The target was ribonuclease H from an Armatimonadota bacterium.

Target sequence: MRVELWVDGASSGNHKRGRERRAGAGIVARSGRFQKEYSIPLGDATNQQAELIAVREGLLRIKNRAEADVVVYSDSAYAIGSLTADWKPKANVELIQETRALIAECRSFRMVKVAGHAGDPGNERANDLAVAATRRDAPHP

Starting nanobody, numbered sequentially along its chain: QLQLVESGGGLVQAGGSMRLSCAASRNVRDYAMGWHRQAPGKQRELVAKIVLDVKIEADSVKGRFTISRDNTKNTVYLQMNSLKVEDTAVYYCAANSLTEEPGYWGQGTQVTVSS

This is the structural model for those sequences.
Amino acid sequence: MRVELWVDGASSGNHKRGRERRAGAGIVARSGRFQKEYSIPLGDATNQQAELIAVREGLLRIKNRAEADVVVYSDSAYAIGSLTADWKPKANVELIQETRALIAECRSFRMVKVAGHAGDPGNERANDLAVAATRRDAPHP
Amino acid sequence: QLQLVESGGGLVQAGGSMRLSCAASRNVRDYAMGWHRQAPGKQRELVAKIVLDVKIEADSVKGRFTISRDNTKNTVYLQMNSLKVEDTAVYYCAANSLTEEPGYWGQGTQVTVSS
């Protein structure tokens, strides 16, 4: 079964003032005629973490990964490099390792770099979902 | 274009061991590399794969078969131990780029396990 995932991460907030960043993940999942959307508040996370988490969360929502042919569309060179190149990560090690394990479970897997705001299918929507997730407040400590 | 050539198959007694090799025509360190097998009258099935730093083994061969690779030789291996007659099949090497299409297959190598 072919599954297409458009993913995007967003992070906002002013960490220079000691406040938590507000991050979000946006995912558009498509399989045949079916489409699902996810807008997930991530709390305090960096842009790079949000990009990786968006991939992980998209993969976690695939019920039968061993029978899935998965294509992930992302505008993040960081996420693509971290998840498709055979090199040891220096940061976000556990998140990258966890996501690579999910990737390996897929029957087949590929990531495709897309340009942000270029009209790519699903990319604008995934971005909107990620940004919307950053606007949902978490309890401030 | 990527070419894959399997070698190392042949006849082996049950309980024995065998190592298959898959030589790639260029660097494959960023590929998902796998071994599949097809017995007569059956569908091709995954045996083992290696995706970056993650190894996956099919349940039917867990603990008996190990996939590995040597990126300096552009070669992927399948070490097969405790072989059983039901392991008899043509074994195929597969390579799938994590960023490009299409996937690639080798020609296959026959493994025959006699009782």

Every structure and binding effect described here was a computational prediction, not a measurement.

The first candidate was D30->T/L52->I/D53->S/L98->K, and the verdict was greatly reduced predicted binding. In the starting design, binder D30 and L52 met the target's loop around A85 and D86, and binder D53 formed a salt bridge with target R100. Binder L98 rested against target T84 and shared a backbone hydrogen bond with target M111. A charged lysine may have suited that spot poorly, but the variant could not be placed reliably, and no single substitution could be blamed. The starting design remained the current lead.

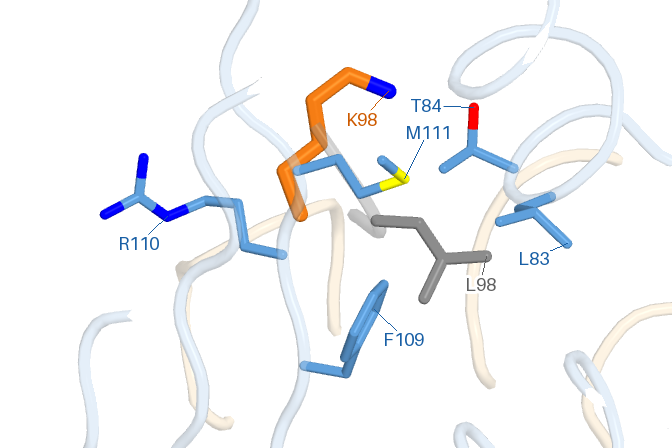
L98->K is laid onto the earlier pose near target T84, F109 and M111, with the old side chain gray, the new one orange and target residues blue. The close-ups each come from a single predicted structure, whose polar contacts are dashed; only those that persist from model to model count as bonds in the text.

For R29->S/L52->R/D53->N/L98->G, our calculations indicated that complex formation was strongly disfavored. Binder R29 had hydrogen-bonded to the backbone of target D86. In the binder's CDR2, the substitutions removed a negative charge and added a positive one beside target R100, which could have caused repulsion. Glycine at binder position 98 also left no side chain to cover target T84.

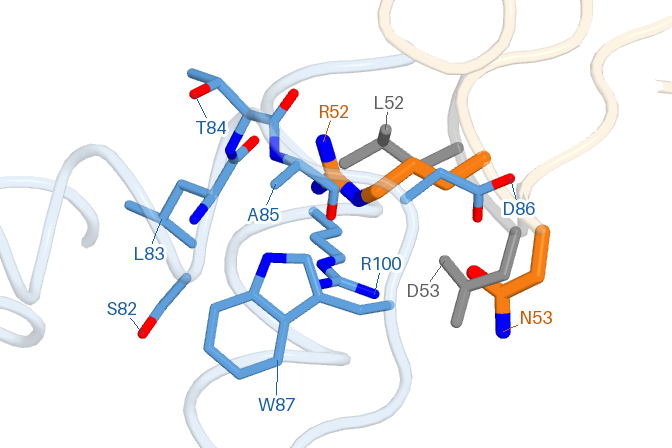
L52->R/D53->N is laid onto the earlier pose near target T84, D86 and R100.

The call for D30->H/K49->M/L52->H/L98->I was that predicted binding fell sharply. Binder K49 had donated hydrogen bonds to the backbone of target A104 and C106, where a helix gave way to a loop. Exposed carbonyls at a helix end generally suit lysine's amino group, which methionine lacks. That was one plausible cost, alongside the more polar histidine at binder position 52.

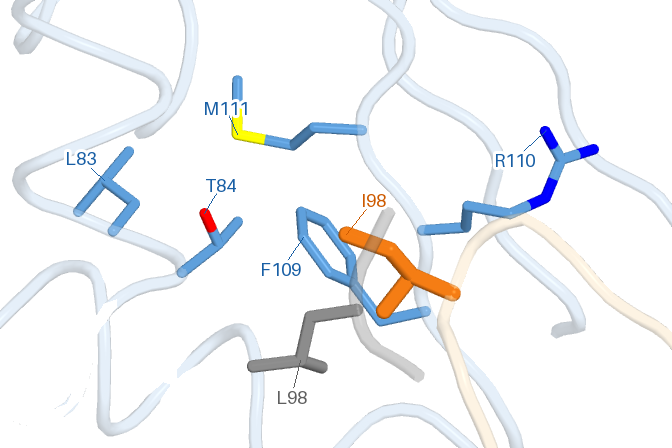
L98->I is shown on the earlier pose beside target T84, F109 and M111.

On E101->W alone, the computed verdict was much weaker binding. Binder E101, in CDR3, had formed a salt bridge with R110 on a target strand, and with tryptophan there the complex had no dependable arrangement. The damage could be assigned to this one substitution, though either the lost charge or the bulk of the ring might have caused it.

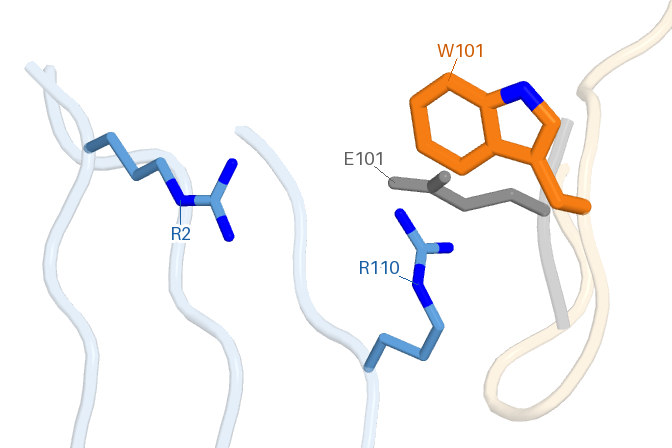
E101->W is shown with target R2 and R110.

Our calculations indicated that K49->M/L52->R/L98->T heavily disfavored complex formation. Binder L52 had lain between the target's T84 to D86 loop and R100, so arginine there again brought like charges together. The candidate also gave up the hydrogen bonds of binder K49 and some of the nonpolar surface of L98, and the three effects could not be separated.

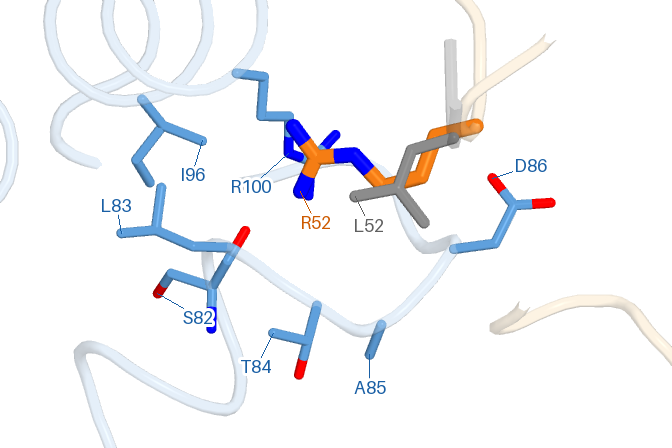
L52->R is overlaid on the earlier pose among target T84, A85, D86 and R100.

For D30->H/V54->F/E100->Y/E101->Y, the call was a steep drop in modelled binding. Binder V54 had fitted against R100, A101 and A104 on the target helix. Alanines let a partner approach a helix closely, so phenylalanine may have been too large. The tyrosines also removed two binder acids near target R110: E101, its salt-bridge partner, and E100, which had only grazed it.

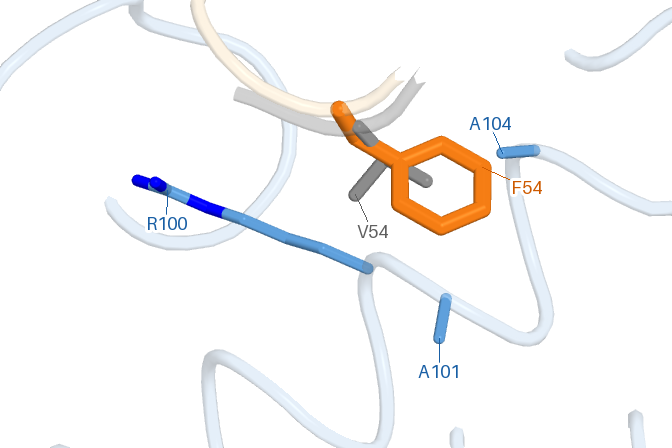
V54->F is laid onto the earlier pose against target R100, A101 and A104.

The verdict on I56->G was a large loss of predicted binding. Binder I56 had covered target A104, as had binder V51 and V54. Glycine removed that side chain entirely, and no trustworthy placement was found. This suggested that the small hydrophobic cluster mattered, although glycine could also have loosened the binder's own backbone.

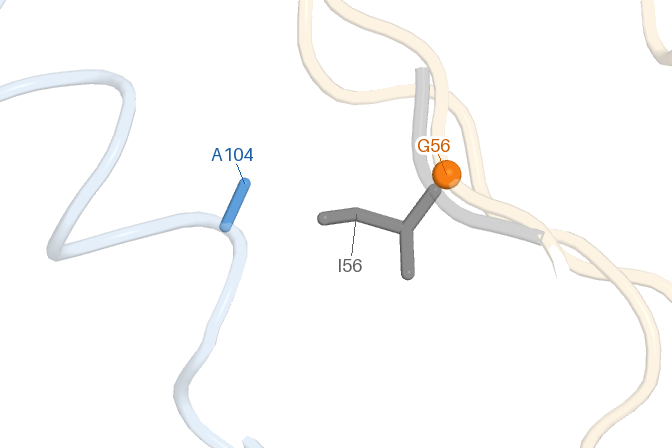
I56->G is shown on the earlier pose opposite target A104.

Our calculations indicated that N96->Q favored complex formation with the target. Binder N96, in CDR3, had made no steady target contact, whereas Q96 just reached target F109. Glutamine carries the same amide on a chain one carbon longer, so added reach may have helped, but so faint a contact hardly explained the gain. This candidate became the current lead, and Q96 was carried forward.

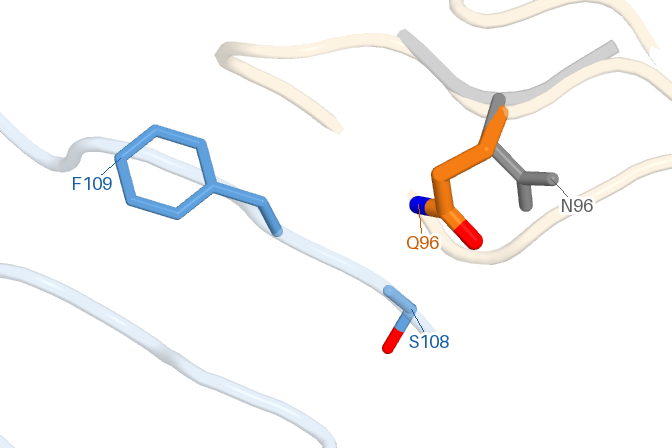
N96->Q is shown with target S108 and F109.

The call for R29->E/D30->N/V51->K/V54->T was that predicted binding went far down. In the current lead, binder R29 and D30 both met target D86, while binder V51 and V54 sat against target A104. Glutamate at position 29 would have put one acid beside another, and replacing the valines introduced charge and polarity into a nonpolar patch. Either change could have been costly.

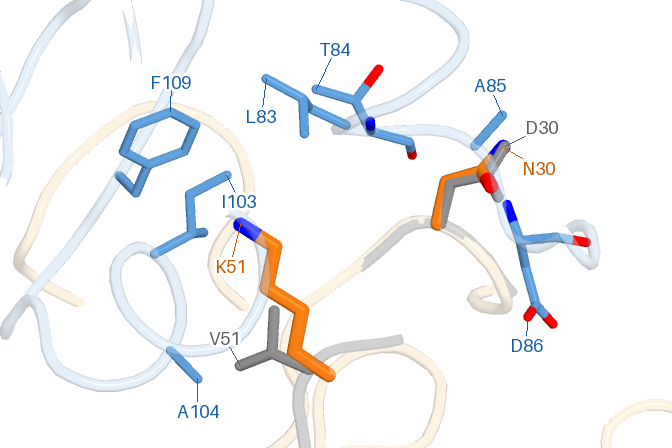
D30->N/V51->K is overlaid on the earlier pose near target A85, D86 and A104.

For K49->L/V51->Y/I56->K/E100->Q, the verdict was severely reduced binding in the prediction. Three of these binder positions converged on target A104. Leucine could not supply the hydrogen bonds of K49, tyrosine needed more room than V51, and lysine put a charge where I56 had been hydrophobic. Together they probably spoiled the fit around the end of the target helix.

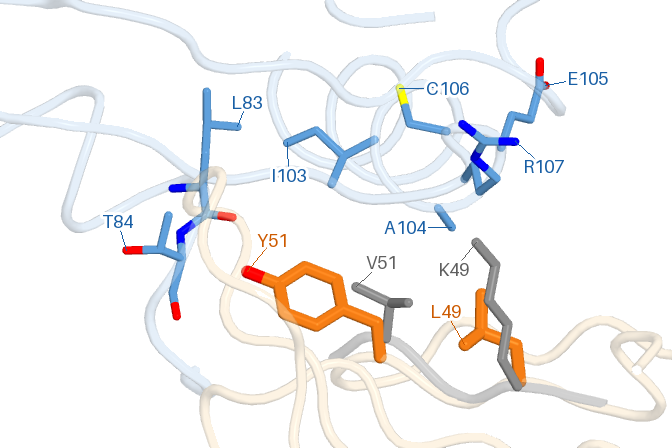
K49->L/V51->Y is laid onto the earlier pose near target I103, A104 and C106.

With L52->Q/S97->W/L98->Y, our calculations indicated that the complex was far less favorable. Binder L52 and L98 had both leaned on target T84, and binder S97 had brushed target F109 and R110. Glutamine made one of those contacts polar, while two adjacent aromatic rings may have crowded the backbone pairing between CDR3 and target M111. The modelled complex was too uncertain to confirm this.

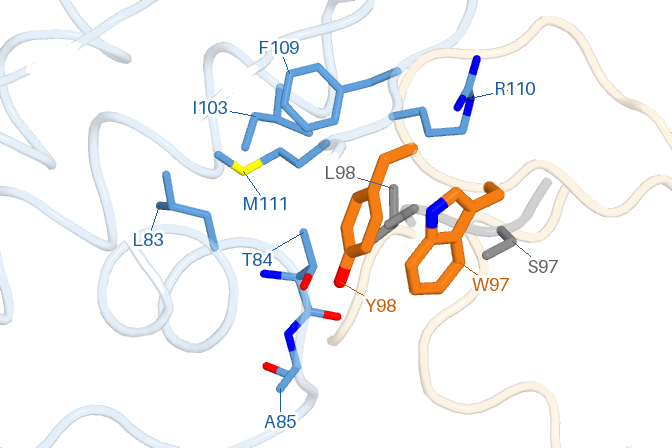
S97->W/L98->Y is shown on the earlier pose beside target T84, F109, R110 and M111.

On R29->F/K49->D/I56->P/E100->M, the call was a large fall in expected binding. Aspartate at binder position 49 would have offered a negative charge to the backbone oxygens of target A104 and C106, where lysine had donated hydrogen bonds. Proline might have distorted the binder segment that held I56 against target A104. Any added cost from the other two substitutions was unresolved.

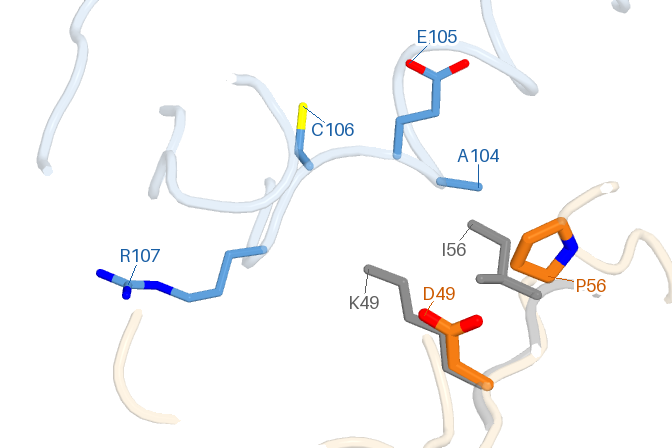
K49->D/I56->P is overlaid on the earlier pose near target A104, E105, C106 and R107.

The verdict on R29->I/D30->P/S97->N/L98->F was much poorer predicted binding. In CDR1, binder R29 had lain against target D86, and binder D30 had hydrogen-bonded to that residue's backbone. Isoleucine and proline offered this loop no polar side chain, and proline may have reshaped CDR1. In CDR3, a rigid phenylalanine ring may also have fitted target T84 less well than leucine.

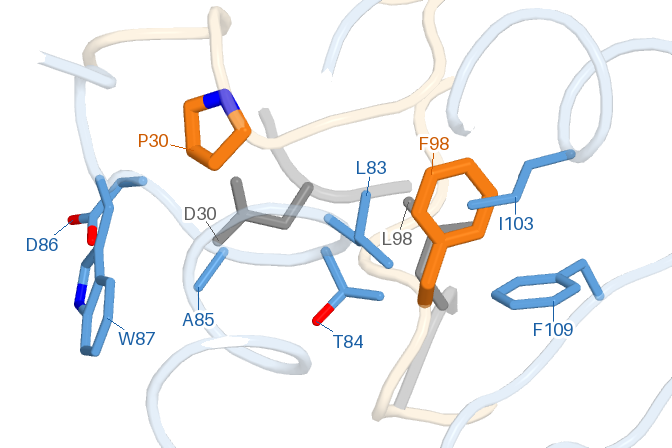
D30->P/L98->F is shown with target T84, A85, D86 and F109.

Our calculations indicated that R29->K/D30->F/K49->L/I56->E strongly disfavored association. Binder position 29 kept its positive charge near target D86, but positions 30 and 49 lost their hydrogen-bonding side chains. Glutamate at binder position 56 would have faced the methyl group of target A104, which could do little to repay the cost of stripping water from a charge. The N96->Q design remained the current lead.

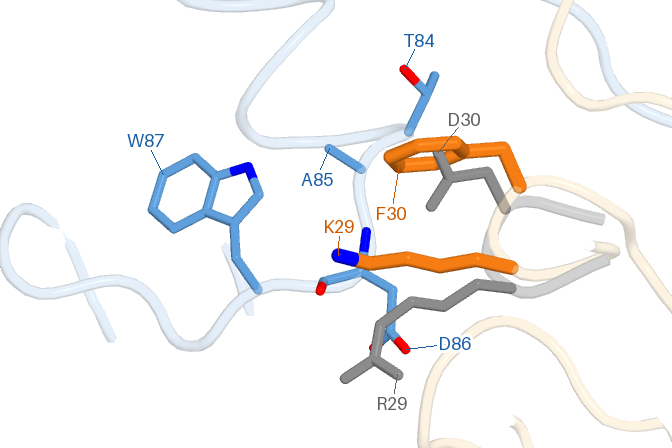
R29->K/D30->F is laid onto the earlier pose beside target A85, D86 and W87.

The call for D30->T/D53->G/T99->I/E101->D was that predicted binding rose sharply. Binder T30 settled against target A85, replacing the hydrogen bond from D30 to target D86. Binder G53 gave up the salt bridge with target R100 and instead hydrogen-bonded through its backbone to target D86. Binder I99 kept the contact with target T84 using a more hydrophobic side chain. Binder D101 formed a salt bridge with target R110, which E101 had no longer held steadily in the N96->Q design.

Unchanged residues shifted too. Binder R29 and L52 stopped resting against target D86; R29 instead paired with its backbone and lay against target W87, while L52 reached target L83. Glycine's flexibility may have allowed a closer fit to this loop, but the credit belonged to the set as a whole. D30->T had also appeared in the first candidate, a reminder that a poor combination need not condemn each member. All four substitutions were carried forward in the new current lead.

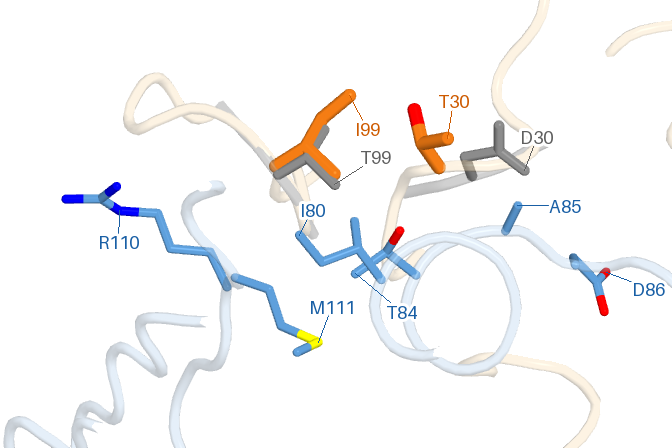
D30->T/T99->I is shown with target T84, A85, D86 and M111.

For T30->S/K49->M/V51->D/L98->Q, the verdict was a major reduction in computed binding. Serine trimmed the binder side chain touching target A85, and methionine removed the hydrogen-bond donor at the target's helix end. Aspartate put a charge against target A104, while glutamine replaced a leucine that now touched both T84 and F109 of the target. Each was a plausible mismatch, and none was retained.

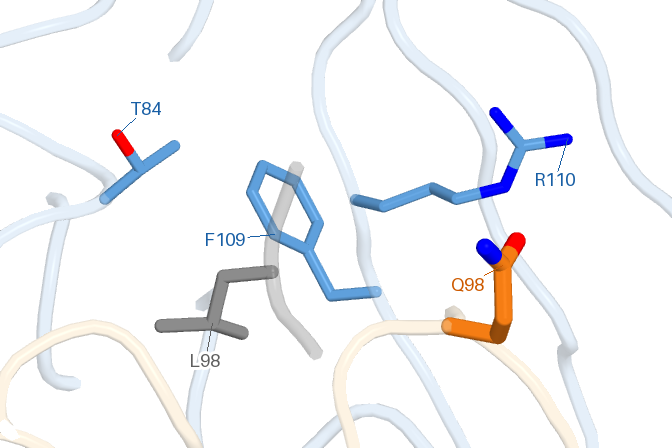
L98->Q is overlaid on the earlier pose near target T84, F109 and R110.

Our calculations indicated that R29->G/V51->Y/L52->F made complex formation much less favorable. Binder L52 had been nestled among target L83, T84, A85, R100 and I103, with binder V51 next door on target A104. Two aromatic rings may have overfilled that space despite being largely nonpolar. Glycine also removed the arginine side chain from the binder position that met target W87.

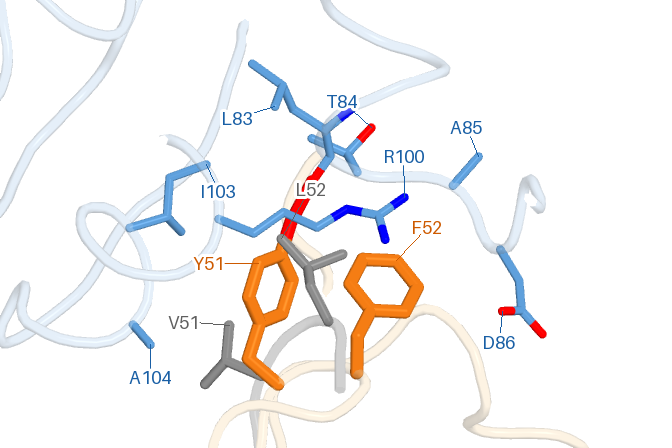
V51->Y/L52->F is shown among target L83, T84, R100, I103 and A104.

The call for K55->P/E57->Y/P102->A was that predicted binding went up. Binder positions 55 and 57 in CDR2 and 102 in CDR3 made no steady target contact before or after, so contacts did not explain the result. They flanked the binder's contacting residues V54, I56 and D101, and may have helped to position them. This candidate became the current lead.

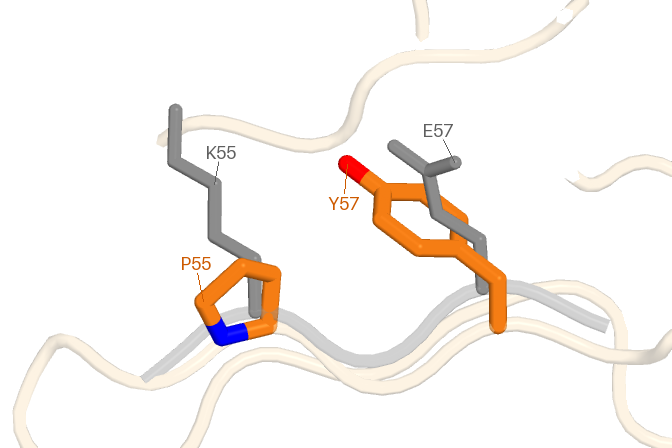
K55->P/E57->Y is shown with no target residue close enough to be drawn.

That design was the best overall, with far better predicted binding than the start and a confidently modelled interface. It carried D30->T/D53->G/K55->P/E57->Y/N96->Q/T99->I/E101->D/P102->A.

Final sequence: QLQLVESGGGLVQAGGSMRLSCAASRNVRTYAMGWHRQAPGKQRELVAKIVLGVPIYADSVKGRFTISRDNTKNTVYLQMNSLKVEDTAVYYCAAQSLIEDAGYWGQGTQVTVSS

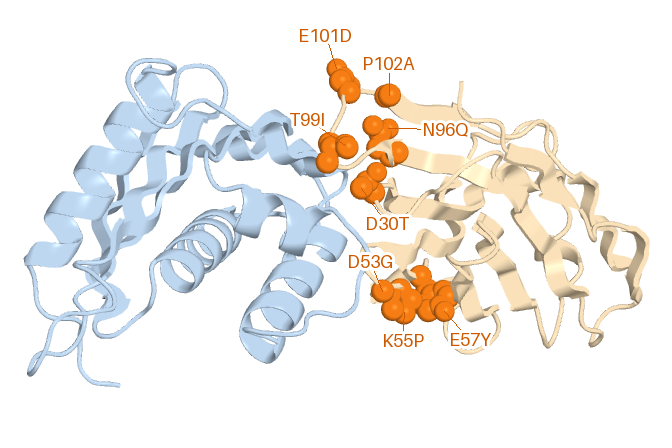
The whole final complex is shown with the target pale blue, the binder pale orange and the side chains that differ from the start as orange spheres.

Against the target helix, the predictions favored compact aliphatic side chains: binder V51, V54 and I56 around target A104, with binder K49 donating hydrogen bonds to the backbone at the helix end. Binder L52 bridged that helix and the loop around target T84. Of these, only I56 was tested alone, so the case for the others rested on their contacts and on combined substitutions.

At the target's L83 to W87 loop, the predictions favored close packing together with hydrogen bonds. Binder R29 paired with the backbone of target D86 and covered W87, while binder T30 met target A85. Target D86 also engaged the binder's G53 backbone and its framework residues N71 and R69, the latter through a salt bridge. A salt bridge to target R100 was dispensable.

Along the target strand, the favored binder had L98 paired with the backbone of target M111, both L98 and I99 against target T84, and a small acid at position 101 beside target R110, although that pair only lay together in the final model, without a salt bridge. Binder Q96 and the combination of P55, Y57 and A102 were favored with little or no direct contact.

The predictions argued most directly against glycine at binder position 56 and tryptophan at 101. Less directly, they argued against replacing binder K49, L52 or L98, and against bringing charged or bulky aromatic side chains into the hydrophobic cluster around target A104.